The starting design was a 91-residue minibinder directed against an NmrA-like domain-containing protein from Lactobacillales.

Target: MILVTSAAGNTGRVMVKKLVEAGLDVLAADINPKVNELPGIKKAMVGDLTDLSYVDALMEEATMVVHIPPLFSAQEALIGQRMVDKAIQHKIQHFVFISVTHPILTSLLQHTAKRDVEEYLIYKGMEKQCSYTILQPMHYMHNFNPKMVGETGEYQIFYEVDSKISYVATEDVGEVVVKVLTDPAKHNKATYELVGTEAYSPKELVQTFNQITGKNATAVYIEVDEFLDQIHATDLYFREGFKQLAYSYSTWGLDGNTNVLEWLLGHEPTSFTDYVKKKMNED

Starting design: SVDEILDELAGDLDLTARYTFEFEGHEYELRITATRDGGTTRFIVIYSSENLSLYIDVDEESARTILELLEEDELEDLNLKVAEAWIEQFS

The binder lay against the target with its β-sheet and C-terminal helix. Its fourth strand formed backbone hydrogen bonds with target Gln156, while Leu54, Trp86 and Ile87 covered a hydrophobic patch around target Phe227. All structures were modeled, so every binding effect described here is a prediction, not a measurement. Each mutant was compared with the parent, the best design at that point.

Introducing Leu54→Tyr and Gln89→Leu was predicted to lower binding sharply. Leu54 had rested on target Phe227, and Gln89, in the C-terminal helix, had grazed target Asn143 and Met148. The mutant had no reliable pose, so its contacts could not explain the loss.

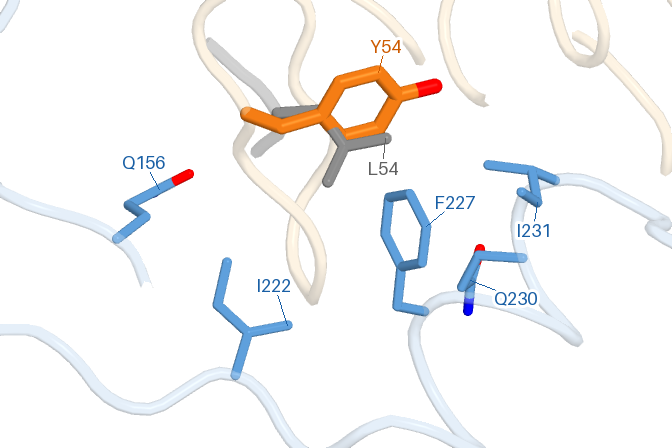
Leu54→Tyr near target Ile222, Phe227 and Gln230, with the old side chain gray, the new one orange and target residues blue. Dashes in these pictures mark polar contacts in a single prediction; the text counts only contacts that most of the models share.

After Tyr28→Phe, Leu52→Arg, Leu54→Arg and Ala83→Lys, computed binding was greatly reduced. Arg52 gained a salt bridge to target Glu226, but Phe28 lacked the hydroxyl to hydrogen-bond with the backbone of target Gln230. All three new charges replaced nonpolar residues touching target Phe227, which probably carried a desolvation cost.

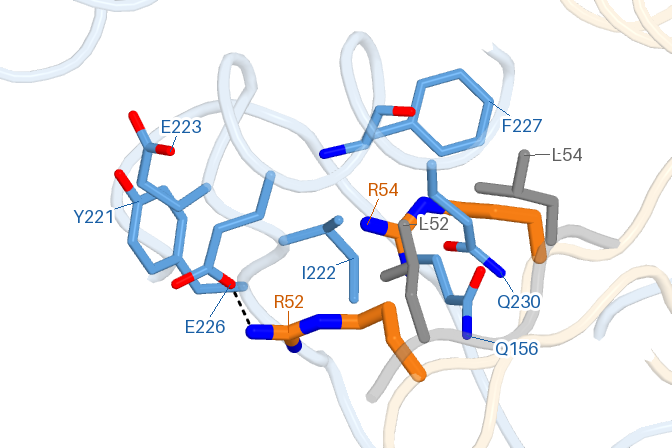
Leu54→Arg and Leu52→Arg near target Ile222, Glu226, Phe227 and Gln230.

According to the prediction, the Tyr28→Asn, Glu88→Tyr mutant bound about as well as the parent, which was retained. Asn28, on the second strand, lost contact with target Gln230, while Tyr88, in the helix, added a hydrogen bond to target Asn10 and packed against it and Leu71. These changes may have offset each other.

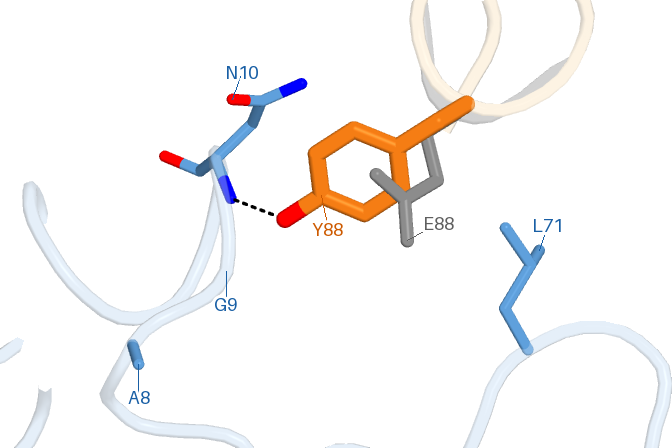
Glu88→Tyr near target Asn10 and Leu71.

Asp37→His with Gln89→Tyr rendered the binder much less potent in the model. The first mutation removed the second-strand carboxylate that had paired with target Lys147, and the other put a bulky ring near target Asn143. No dependable pose emerged to distinguish their effects.

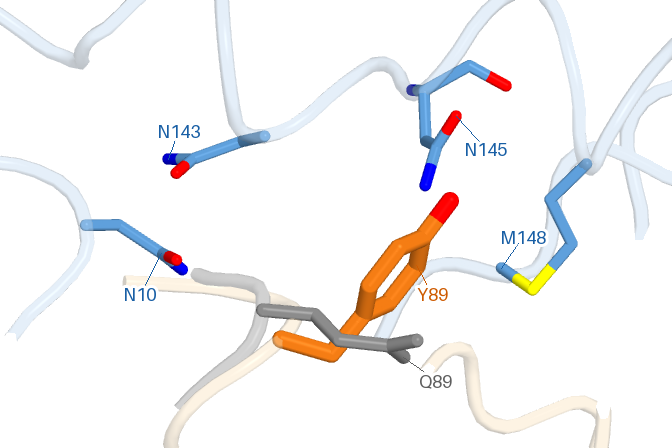
Gln89→Tyr near target Asn143 and Met148, with the mutant laid onto the parent's pose.

Introducing Phe23→Tyr, Ile44→Tyr, Ser53→Val and Phe90→Met was expected to weaken binding severely. In the parent, Phe23 had touched target His232, Ile44 target Met148 and Glu151, and Ser53 and Phe90 the strand carrying target Gln156. The mutant could not be placed with confidence, leaving the cause open.

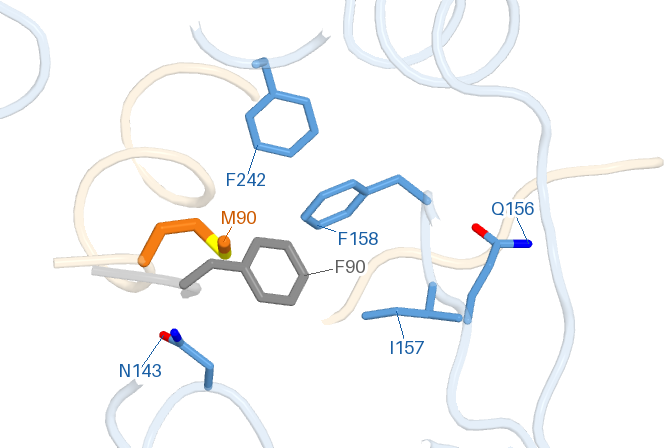
Phe90→Met near target Asn143, Gln156 and Phe158.

Following Glu24→Tyr and Gln89→Asn, predicted binding fell steeply. Loop residue Glu24 had only brushed target His232, and Gln89 was also lightly engaged, yet the pose became uncertain. Every Gln89 replacement so far had shared this result, suggesting a role beyond its contacts, although none was tested alone.

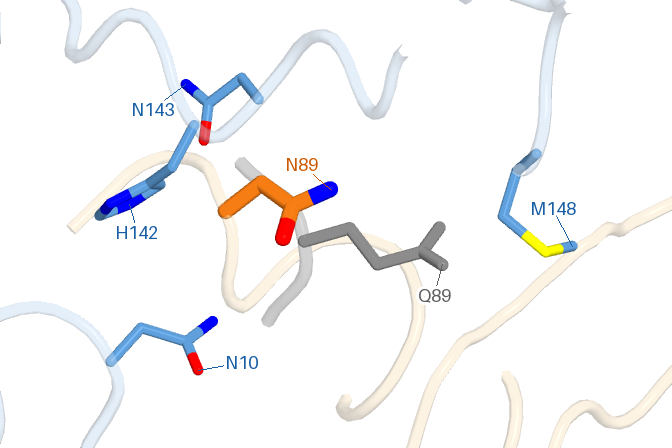
Gln89→Asn near target Asn10, His142, Asn143 and Met148.

In the model, the Ser53→Thr, Ser91→Phe mutant bound better than the parent and replaced it. Thr53, whose branched side chain suits a strand, kept the backbone hydrogen bond to target Gln156. At the C-terminus, Ser91 had packed only on target Leu71, whereas Phe91 also reached Phe72 and Leu245. Burial of this ring was the likelier source of the gain, though the mutations were not separated.

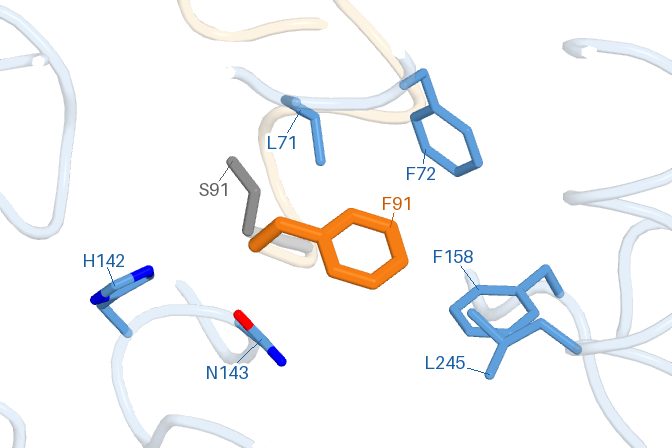
Ser91→Phe near target Leu71, Phe72, Phe158 and Leu245.

Ile44→Leu with Tyr55→Val made the binder less potent by prediction. On the third strand, Leu44 traded target Glu151 for Met148 and Thr152. On the fourth, Val55 kept the backbone bond to target Gln156 but no longer reached Glu154, suggesting that the larger ring covered this surface better.

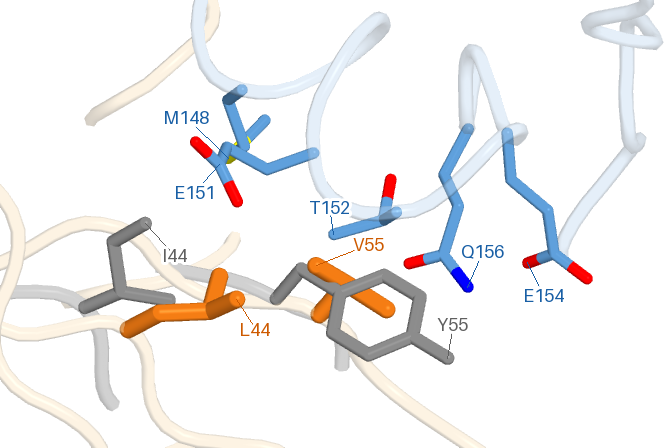
Tyr55→Val and Ile44→Leu near target Met148, Thr152, Glu154 and Gln156.

Introducing Tyr55→Ala and Glu88→Pro lowered computed binding drastically. Ala55 touched only target Met148 and lost even the backbone bond to Gln156. Pro88 preserved the contacts with target Asn10 and Leu71, but proline lacks an amide hydrogen and may have strained the helix.

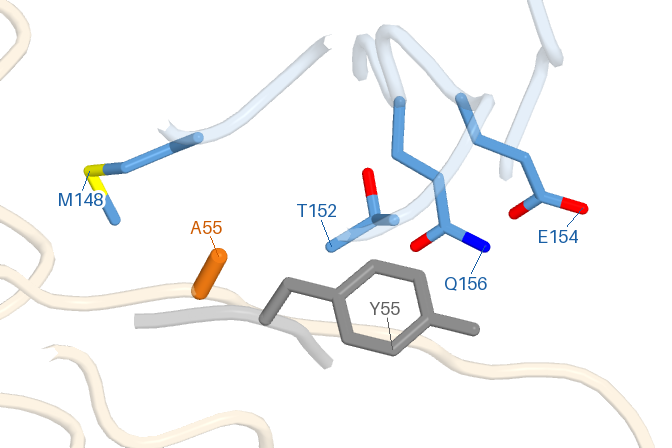
Tyr55→Ala near target Met148, Thr152, Glu154 and Gln156.

With Asp37→Glu, Tyr47→Phe, Leu80→Val and Phe90→Trp, modeled binding was reduced. Glu37 kept its charge but lost the salt bridge to target Lys147, and Phe47, on the third strand, lost contact with target Ile231. Val80 remained peripheral. Trp90 extended its packing to target Tyr155, without a net benefit to the mutant.

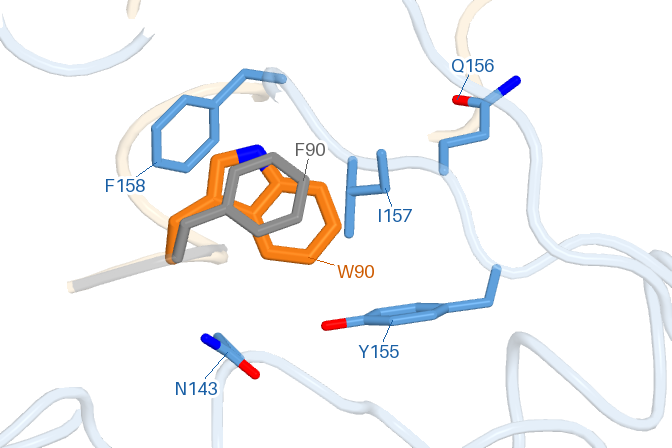
Phe90→Trp near target Asn143, Tyr155, Gln156 and Phe158.

The Glu24→Ser, Leu54→Ile mutant was predicted to bind much like the parent, which was kept. Ser24 gave up a hydrogen bond to target His232, implying that this bond was dispensable. Ile54 lost target Ile222 but still covered Phe227 with an aliphatic side chain of the same size.

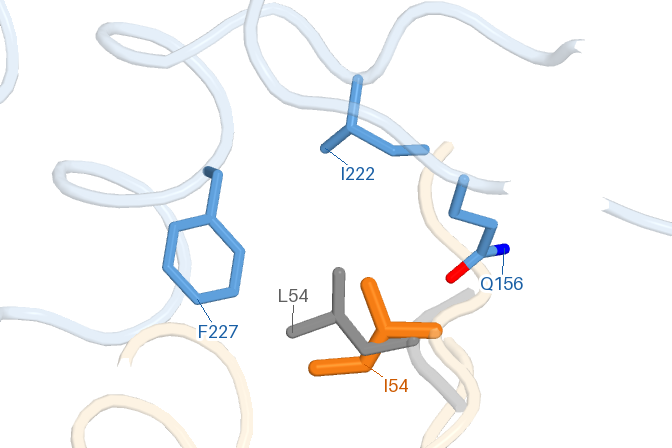
Leu54→Ile near target Ile222 and Phe227.

Glu24→Val with Leu54→Lys left the binder far less potent in the calculation. Val24 still touched target His232, though without a hydrogen bond, and Lys54 still touched target Ile222 and Phe227. However, Trp86 lost its bond to target Gln156, and Ile87 its packing on Phe227. As with arginine, a charge at position 54 probably disturbed the hydrophobic patch.

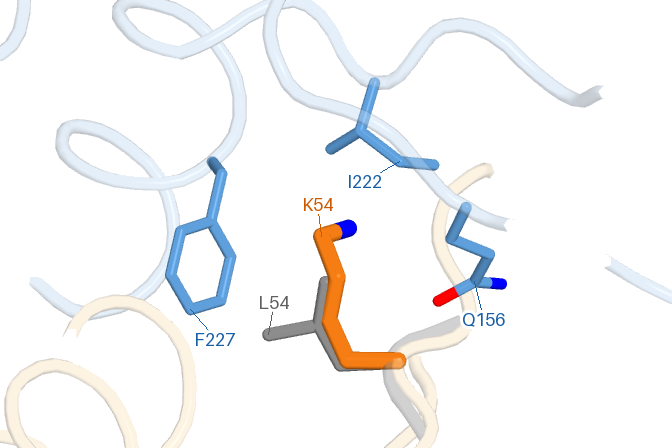
Leu54→Lys near target Gln156, Ile222 and Phe227.

Introducing Phe23→Tyr, Thr35→Asn, Leu54→Ala and Asp57→Lys was predicted to impair binding heavily. Tyr23 and Ala54 made no stable target contacts. In the sheet, Asn35 exchanged a hydrogen bond with target Glu151 for one with Gln81, and Lys57 left target Asn145 for a salt bridge with Asp116. These partners lay outside the original site, indicating that the binder had moved.

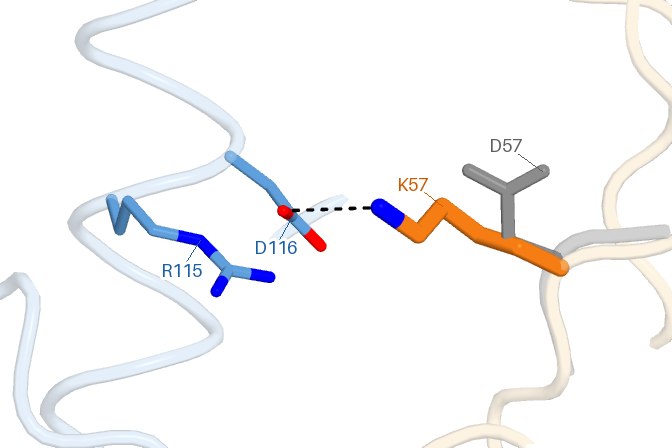
Asp57→Lys near target Arg115 and Asp116, with the parent laid onto the new pose.

After Leu80→Tyr, Ala83→Gly, Glu84→Met and Phe90→Gln, all in the C-terminal helix, predicted binding improved, and this mutant became the parent. Tyr80 stayed marginal, and Gly83 loosened contact with target Phe227 and Ile231. Met84 packed on target Phe238, where glutamate had made no lasting contact. Gln90 retained packing on target Phe158 and hydrogen-bonded to the Gln156 backbone, which phenylalanine's ring cannot do. Either new interaction could have contributed.

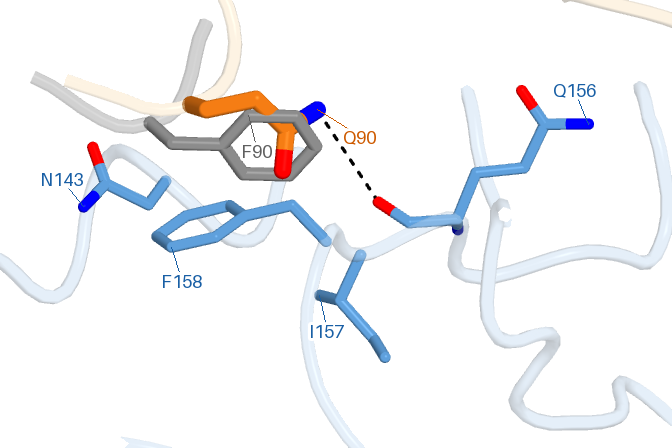
Phe90→Gln near target Asn143, Gln156, Ile157 and Phe158.

According to the model, the Phe23→Ser, Ile44→Tyr, Leu54→Gln, Glu88→Met mutant bound far worse than the parent. Ser23 lost target His232, polar Gln54 lost Ile222, and Met88 exchanged its backbone bond with target Asn10 for packing on Leu71 and Phe72. Tyr44 moved from target Glu151 and Thr152 to Lys147 and Met148, while Asp37 switched from target Lys147 to Arg13, suggesting a displaced sheet.

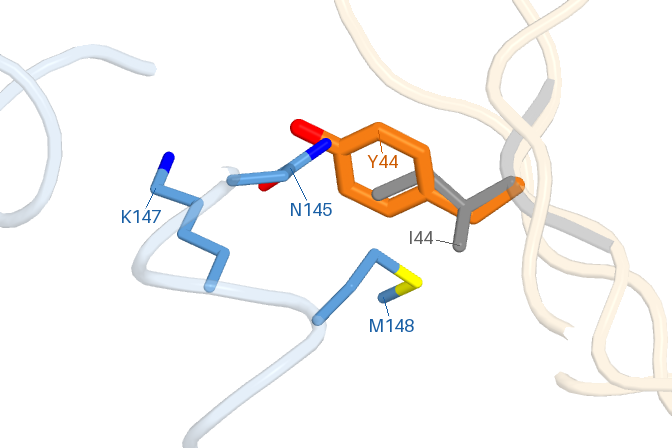
Ile44→Tyr near target Lys147 and Met148, with the parent laid onto the new pose.

Tyr47→Leu, Ser49→His, Leu52→Gln and Trp86→Leu made the binder much less potent by prediction. His49 maintained a hydrogen bond to target Gln230, but Leu47 lost its own, and Gln52 withdrew from target Phe227. Trp86 had hydrogen-bonded to target Gln156 and spanned Phe158, Ile222 and Phe227, whereas Leu86 reached only Phe158. The center of the interface was probably underfilled.

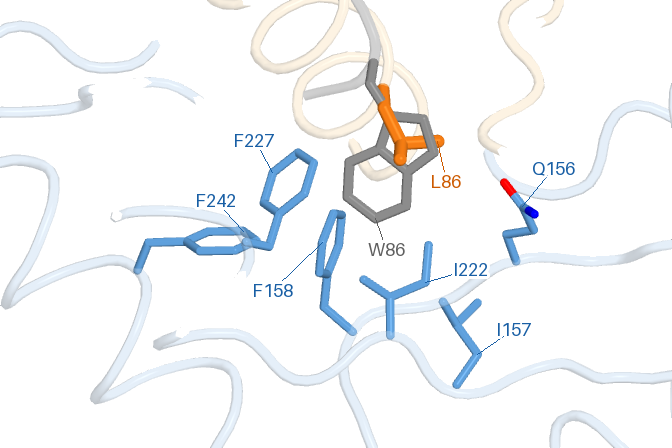
Trp86→Leu near target Gln156, Phe158, Ile222 and Phe227.

Introducing Phe23→Met and Trp86→Met was predicted to lower binding. Met23 preserved the contact with target His232. Met86 reached target Phe158 and Phe227 but lost Ile222 and the hydrogen bond to Gln156, again suggesting that the indole's breadth and NH group were useful.

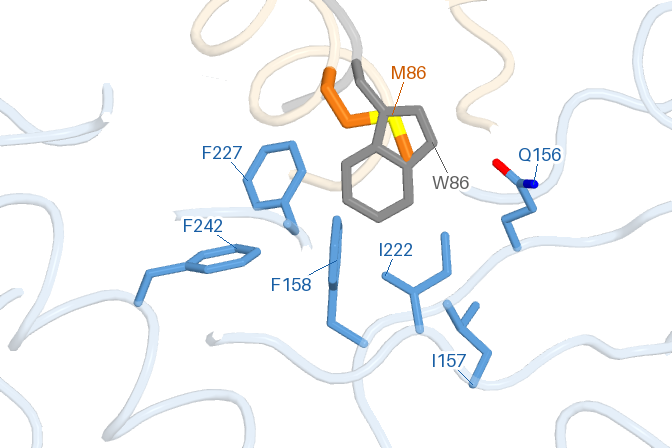
Trp86→Met near target Gln156, Phe158, Ile222 and Phe227.

The best design carried Ser53→Thr, Leu80→Tyr, Ala83→Gly, Glu84→Met, Phe90→Gln and Ser91→Phe. It had a confidently modeled interface and was predicted to bind far better than the starting design.

Final design: SVDEILDELAGDLDLTARYTFEFEGHEYELRITATRDGGTTRFIVIYSSENLTLYIDVDEESARTILELLEEDELEDLNYKVGMAWIEQQF

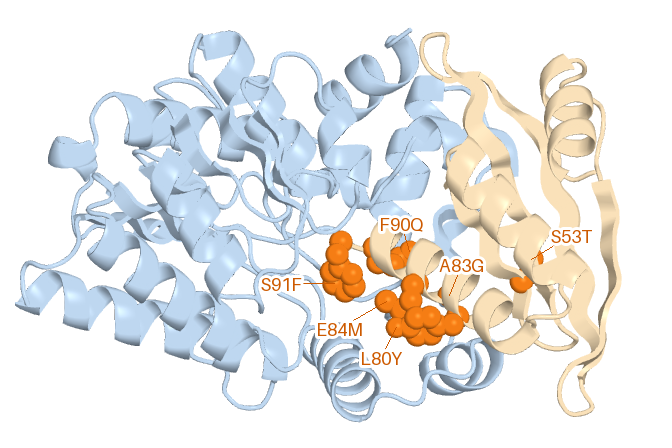
The final complex, with the target pale blue, the binder pale orange and side chains that differ from the start as orange spheres.

Overall, the predictions favored a hydrophobic center bordered by hydrogen bonds, although mutations were always combined and individual roles remained inferences. The favored binder placed leucine or isoleucine at position 54 against target Phe227, supported by Leu52 and Ile87, with Trp86 spanning target Phe158, Ile222 and Phe227. Met84 covered target Phe238, and an aromatic residue at 91 reached target Leu71, Phe72 and Leu245. The target strand at Gln156 was engaged by the backbones of Thr53 and Tyr55 and the amide of Gln90, while Asp37 paired with target Lys147. The predictions disfavored mutants with charged, polar, aromatic or very small residues at 54, smaller side chains at 55 or 86, or replacements of Asp37 or Gln89.